The target is a DUF4189 domain-containing protein.

Target sequence: MITLVAAGQAFAEGRCPPGQYPIGGPGVGGCAPIPTGGESGTSAPRPDGRWIKTWGAISLSPASGDMGASKGHKDKSAAETEAQERCAQYGATDCKVLTTYKNQCVAYATAQEGRKVRTNTGASRESATQNVLAACSKESIGQCKVLYTDCTEPLFKSY

Starting binder sequence: DDFNFDYDEVEEEAEKLAEYMKENGLAGIEEFMELLEKLKAAGDEEKKALSIEIMNMAMDILDAEDEQ

Predicted starting complex, target first:
């Protein structure tokens, strides 16, 4: 070992940092926090809360082309249920969930021909749009068109 | 707008989480710090995507801690 773990020894002798006072009798110097009634200032910094996931979903009726979308749900199943309800609100009976997504943006596109629908995600509406158009263009003859975009964002839950 | 979060608040809370991770020895601190440095250096066009990425990483880190 080329270096001892020479902890940089405290060179402060007999003096204390702000917020502390000398303790100890003759022969030994030490420091203790100055009492401050009710204060918890010795705690390490903590986040003010935490981010939690939110979910969105897209549903489609293949027979009618009706679609439903949802976002902002803390539960994946709640997002799916709302998307299904919105898809079916005009009478469709064959709605199915196409995709679920969390904490990001989604884009929904169709081709002019081929009737195939695609979804894709990204960190922005622009990114999701670019991703879905790229995928759609590789597989379609006609012009691809983005019909829907949305985003579901993380929520900050304060402690 | 795509989102309603405040980029400065995301950065501030991410800095607080990084300090918490260091003090508690949580896994993933190196990757989280790398992402945080990218966010702090980001221009306006990149900041949105990096904010989403760091919030997702924070959630994954804290979810793993809760499972222990």
């Amino acid at each position: 070992m080329i270096t001892l773990v020479a902890a940089g020894q405290a060179f402060a002798e007999g003096r204390c940092p702000p917020g502390q006072y000398p303790i100890g009798g003759p022969g030994v110097g030490g420091c203790a926090p100055i009492p401050t009634g009710g204060e918890s200032g010795t705690s390490a910094p903590r986040p003010d809360g935490r981010w939690i996931k939110t979910w969105g979903a897209i549903s489609l009726s293949p027979a009618s082309g009706d679609m439903g979308a949802s976002k902002g749900h803390k539960d994946k199943s709640a997002a799916e249920t709302e998307a299904q309800e919105r898809c079916a609100q005009y009478g469709a009976t064959d709605c199915k969930v196409l995709t679920t997504y969390k904490n990001q943006c989604v884009a929904y596109a169709t081709a002019q021909e081929g009737r195939k629908v695609r979804t894709n995600t990204g960190a922005s509406r622009e990114s999701a749009t670019q991703n879905v158009l790229a995928a759609c263009s590789k597989e379609s003859i006609g012009q691809c068109k983005v019909l829907y975009t949305d985003c579901t964002e993380p929520l900050f839950k304060s402690y | 707008d795509d989102f309603n979060f405040d980029y400065d608040e995301v950065e501030e809370e991410a800095e607080k989480l990084a300090e918490y991770m260091k003090e508690n020895g949580l896994a993933g601190i190196e990757e989280f710090m790398e992402l945080l440095e990218k966010l702090k250096a980001a221009g306006d066009e990149e900041k949105k995507a990096l904010s989403i990425e760091i919030m997702n990483m924070a959630m994954d880190i804290l979810d793993a801690e809760d499972e222990q």

All structures and binding outcomes here are computational estimates, and none has been measured.

## Mutant 1

Q: Is F32Y/I52Q a predicted improvement over its parent, the starting binder?

A: No, it's a large step backward, with no reliable bound structure. In the parent, Ile52 of helix 3 rests against target Pro154, while Phe32 of helix 2 makes no lasting target contact. Glutamine may spoil a hydrophobic contact, or tyrosine may disturb the binder's fold.

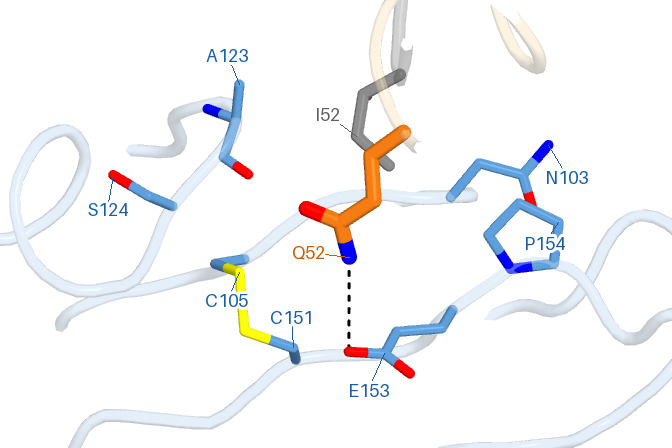
I52Q, with the old side chain gray, the new one orange, and target residues including Asn103 and Pro154 blue. These views use one predicted model apiece and draw its polar contacts as dashes; the description keeps to bonds found in a majority of the models.

## Mutant 2

Q: What does E13W/M55D do to predicted affinity?

A: It lowers it sharply, leaving the binder's placement uncertain. The parent's Glu13, in helix 1, hydrogen-bonds to the backbone of target Asp48, and its Met55 lies against target Trp51 and Pro154. Tryptophan may crowd the first site, and aspartate brings charge to the nonpolar second.

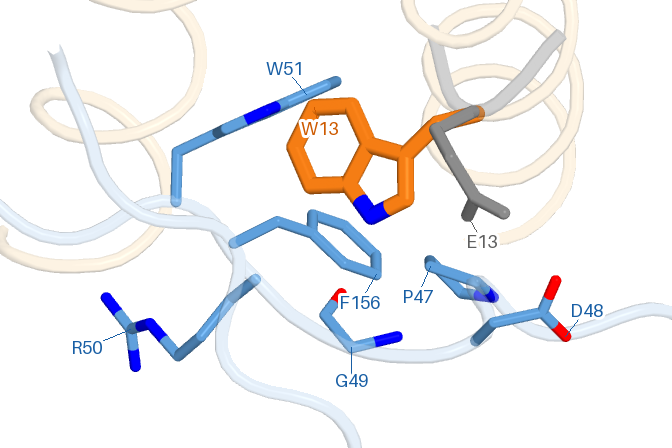
E13W overlaid on the parent's pose, near target Asp48, Trp51 and Phe156.

## Mutant 3

Q: Is F3Y/L62E predicted to bind more tightly or more loosely than the parent?

A: Much more tightly. In the binder's N-terminal loop, Tyr3 keeps the ring's contacts with target Gln104, Cys105, Cys151 and Glu153, and adds a hydrogen bond to the backbone of target Ala123. Binder Glu62 touches target Arg50 as leucine does, but also forms a salt bridge. Either gain could be responsible, and this mutant becomes the parent.

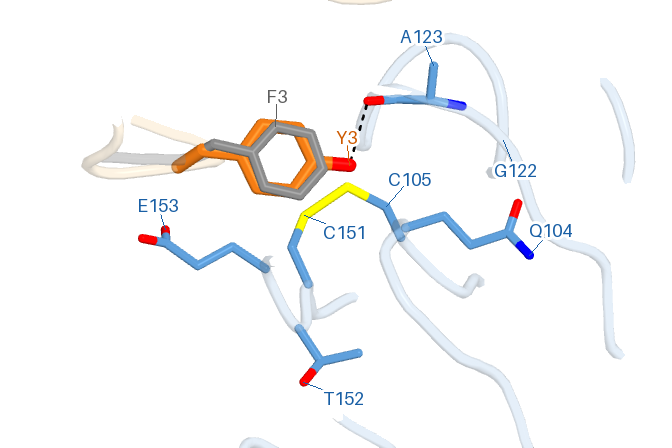
F3Y among target Gln104, Cys105, Ala123 and Glu153.

## Mutant 4

Q: Briefly: M59A/D63Q and predicted binding?

A: The pair impairs it. Shortening binder Met59 loses contact with target Ile52 and Pro154, and neutralizing binder Asp63 removes a salt bridge to target Lys53. Binder Asp60 takes over that bridge, while binder Glu62 trades its bridge to target Arg50 for a hydrogen bond to the target's Trp51 backbone. These adjustments apparently fall short.

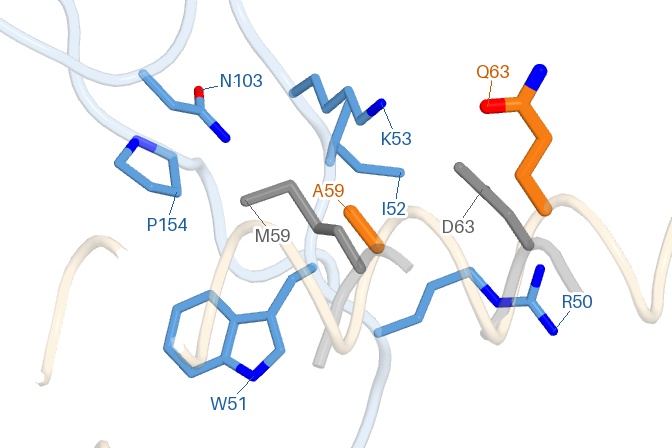
M59A/D63Q beside target Trp51, Ile52, Lys53 and Pro154.

## Mutant 5

Q: What would you expect from N4M/K48Q?

A: Expect much weaker binding, with no convincing complex. The parent's Asn4 hydrogen-bonds through its backbone to target Glu153, and its Lys48 touches target Ser124. Methionine could make the same backbone bond, so the contacts do not readily explain the loss.

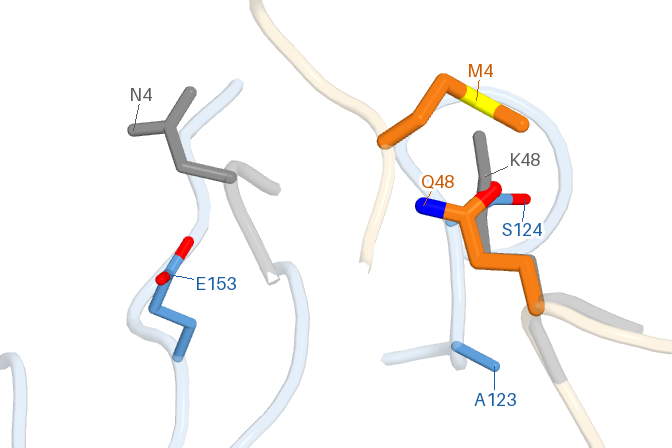
N4M/K48Q overlaid on the parent's pose, near target Ser124 and Glu153.

## Mutant 6

Q: Does D2S/Y20F improve predicted binding, or is it a liability?

A: It's a serious liability, and no clear binding mode emerges. Binder Asp2 forms a salt bridge with target Arg125 and hydrogen-bonds to its backbone, while binder Tyr20 leans on target Arg46. Serine lacks the charge for that bridge, though losing the tyrosine hydroxyl may also matter.

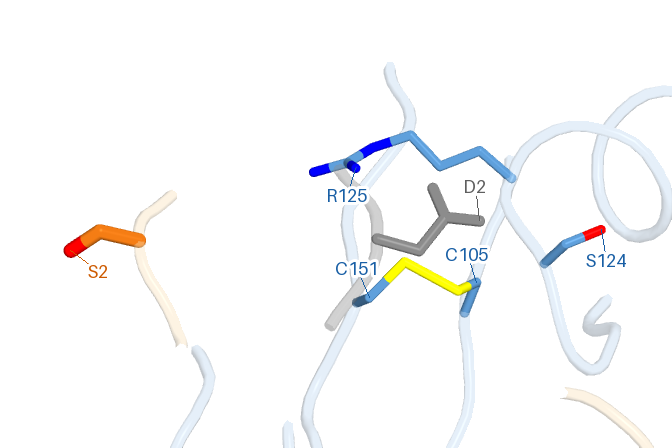
D2S overlaid on the parent's pose, near target Ser124 and Arg125.

## Mutant 7

Q: Is D2T/M55L a predicted improvement over the parent?

A: No, it's a major setback, and the binder cannot be placed reliably. Threonine also cannot replace binder Asp2's charge beside target Arg125. Binder Leu55 remains hydrophobic, but its branched shape may fit target Trp51 and Pro154 less well than flexible methionine.

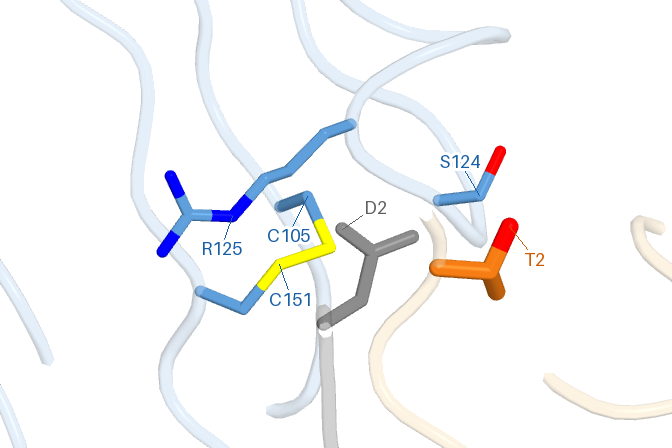
D2T beside target Cys105, Ser124, Arg125 and Cys151.

## Mutant 8

Q: What does Y3H/I52N do to computed affinity?

A: It lowers it greatly, leaving no dependable complex. Histidine is probably too short to reproduce binder Tyr3's hydrogen bond to target Ala123, and binder Asn52 offers target Pro154 a polar amide in place of a hydrocarbon.

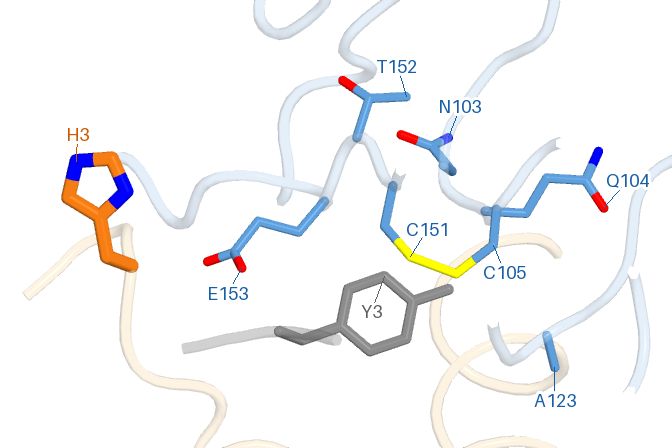
Y3H overlaid on the parent's pose, near target Cys105 and Ala123.

## Mutant 9

Q: Is E13Q/L17F expected to bind more tightly or more loosely than the parent?

A: More tightly. Binder Gln13 keeps the hydrogen bond to the backbone of target Asp48 and adds one to its side chain, where glutamate sets like charges together. Binder Phe17 touches target Pro47, as leucine does. Relieved repulsion is a plausible cause, although the larger ring may contribute and binder Glu12 now sits near target Asp48. This mutant becomes the parent.

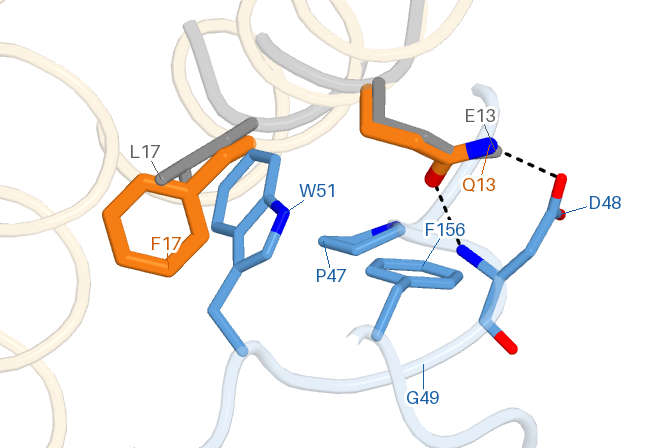
E13Q/L17F beside target Pro47, Asp48 and Trp51.

## Mutant 10

Q: In short, how does D2Q/K16L affect modelled binding?

A: It impairs it severely, and the bound arrangement is unclear. Each replacement removes a charged partner: binder Asp2 for target Arg125, and binder Lys16 for target Asp48. Their shares of the loss cannot be separated.

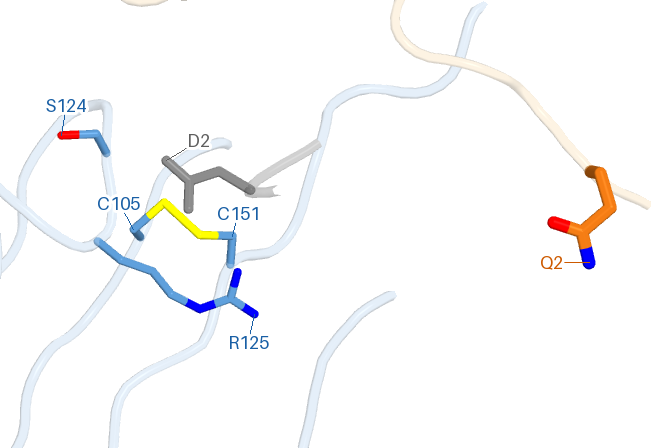
D2Q overlaid on the parent's pose, near target Cys105 and Arg125.

## Mutant 11

Q: What would you expect if Q13E/K48Y were applied?

A: Expect far weaker binding. Binder Glu13 again puts negative charge beside target Asp48. Binder Tyr48 gains contacts, including a hydrogen bond to target Glu153, but the binder shifts: its Asp1 loses a backbone hydrogen bond to target Arg125, and its Asp2 leaves target Cys105 and Ser124. The new ring may be displacing the N-terminal loop.

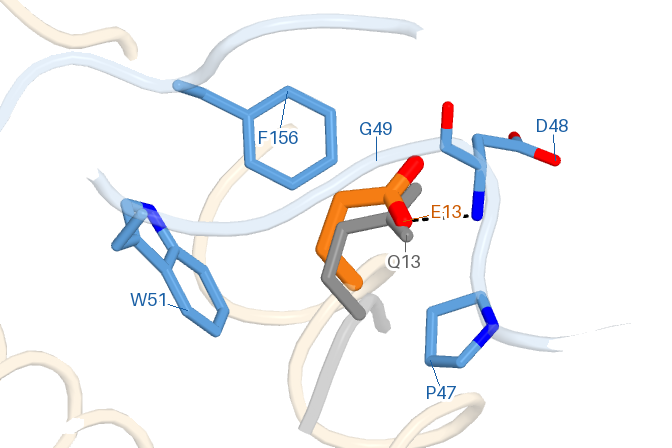
Q13E beside target Asp48, Trp51 and Phe156.

## Mutant 12

Q: Does M55F/E62L help predicted binding, or is it a liability?

A: It's a heavy liability, with no trustworthy bound structure. Binder Leu62 cannot form a salt bridge with target Arg50, and binder Phe55 may be too bulky for methionine's place against target Trp51 and Pro154.

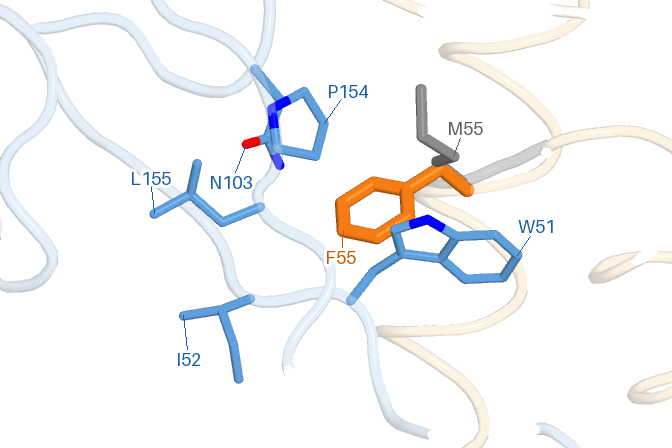
M55F overlaid on the parent's pose, near target Trp51 and Pro154.

## Mutant 13

Q: Is N4I/K48R predicted to improve on the parent?

A: No, it's far worse, and its placement is unresolved. Isoleucine may strain the loop where binder Asn4 bonds to target Glu153. Binder Arg48 keeps lysine's charge but may fit differently against target Ser124. The contacts settle neither possibility.

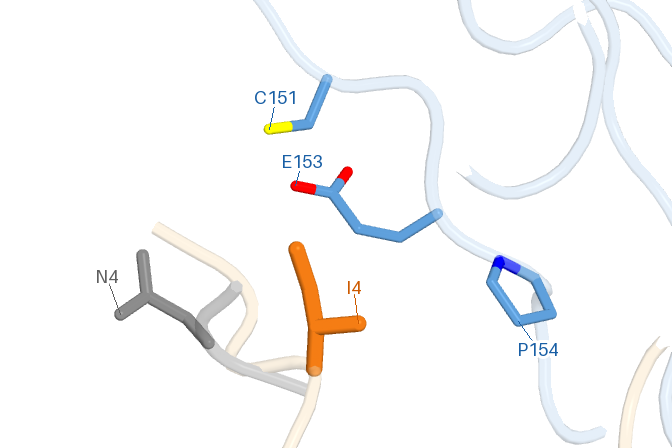
N4I near target Cys151, Glu153 and Pro154.

## Mutant 14

Q: What does I52S/D66Q do to expected affinity?

A: It lowers it steeply, and no credible complex results. Serine is probably too small to cover target Asn103 and Pro154 as binder Ile52 does, and glutamine cannot keep binder Asp66's salt bridge to target Arg50.

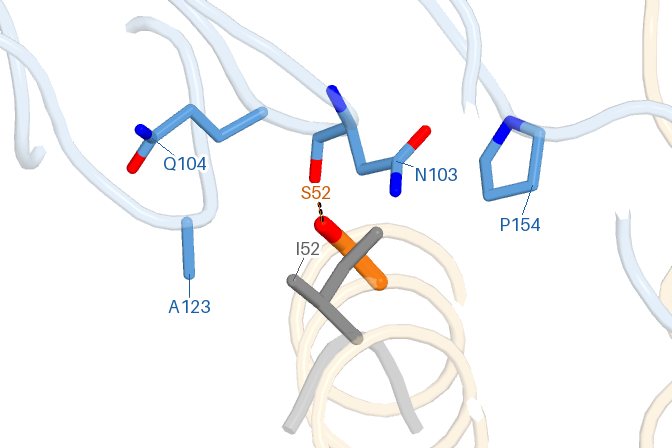
I52S near target Asn103 and Pro154.

## Mutant 15

Q: Is Y3F/E62L modelled to bind more tightly or more loosely than the parent?

A: More loosely. These reversions remove the hydrogen bond to target Ala123 and a salt bridge to target Arg50, suggesting that at least one matters. Binder Phe17, Tyr20 and Lys48 also lose contact with target Pro47, Arg46 and Ser124, respectively.

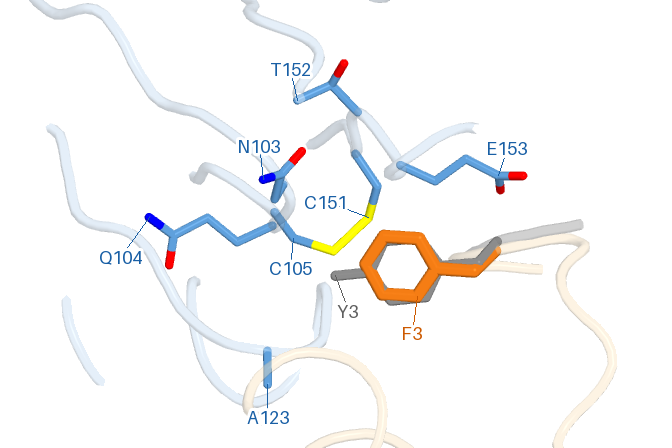
Y3F among target Gln104, Cys105 and Ala123.

## Mutant 16

Q: Briefly: Y20H/N56H and computed binding?

A: The pair weakens it. The smaller binder His20 still touches target Pro47 but loses target Arg46. Binder His56 hydrogen-bonds to the backbone of target Asn103 instead of its side chain, and binder Ile52 slips off target Pro154. Looser packing may explain the decline.

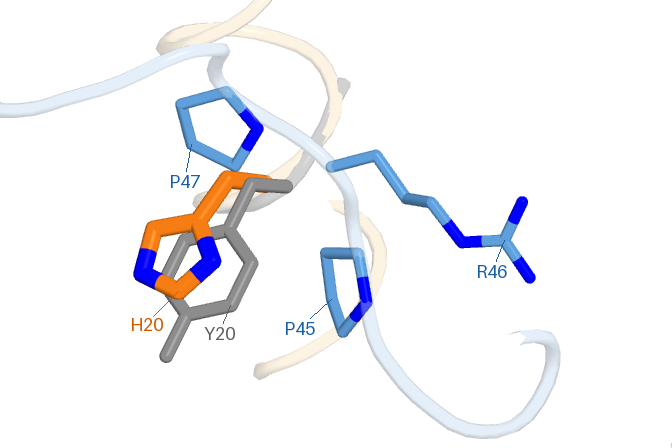
Y20H beside target Pro45, Arg46 and Pro47.

## Mutant 17

Q: What would you expect of D1H/Y3F?

A: Expect weaker binding. Binder His1 only grazes target Arg125, where aspartate makes a backbone hydrogen bond, and binder Phe3 again lacks the bond to target Ala123. This fits a useful role for the tyrosine hydroxyl, though no mutant isolates it.

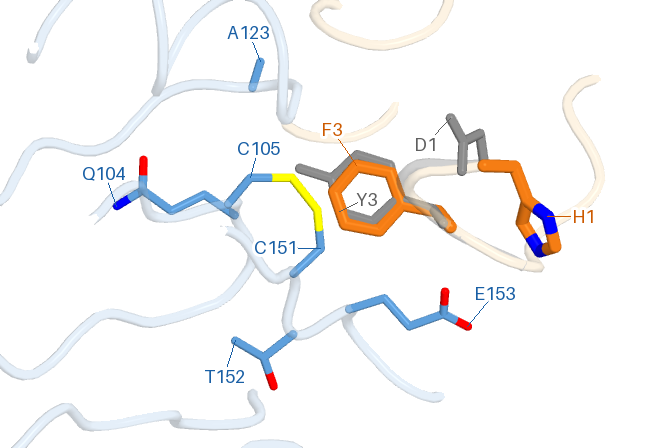
D1H/Y3F with the parent overlaid on the new pose, near target Cys105, Ala123 and Glu153.

## What the predictions favor

The best design is mutant 9, which carries F3Y/E13Q/L17F/L62E and is predicted to bind far better than the starting binder, with a confidently modelled interface.

Final sequence: DDYNFDYDEVEEQAEKFAEYMKENGLAGIEEFMELLEKLKAAGDEEKKALSIEIMNMAMDIEDAEDEQ

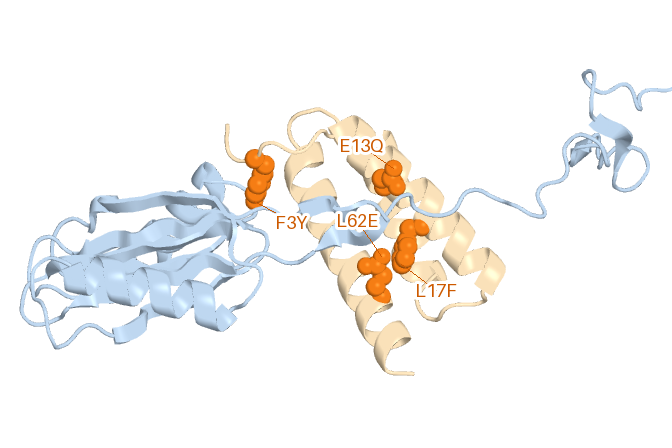
The final complex, with the target pale blue, the binder pale orange, and side chains changed from the start as orange spheres.

Because the replacements come in pairs, preferences at single positions are inferences. In the binder's N-terminal loop, the predictions favor acidic Asp2 facing target Arg125, and Tyr3 reaching the backbone of target Ala123. In helix 1, they favor neutral Gln13 and positive Lys16 beside target Asp48, with aromatic Phe17 and Tyr20 over the target's Arg46–Pro47 stretch. In helix 3, they favor hydrophobic Ile52, Met55 and Met59 on the patch formed by target Trp51 and Pro154, followed by acidic Glu62, Asp63 and Asp66 for target Arg50 and Lys53.

They disfavor removing those salt bridges, placing an acid at binder position 13, making position 52 polar, or changing the shape or charge of Met55. Every mutant that replaces binder Asn4 or Lys48 also fares badly, even one that gains contacts, so the predictions favor keeping both.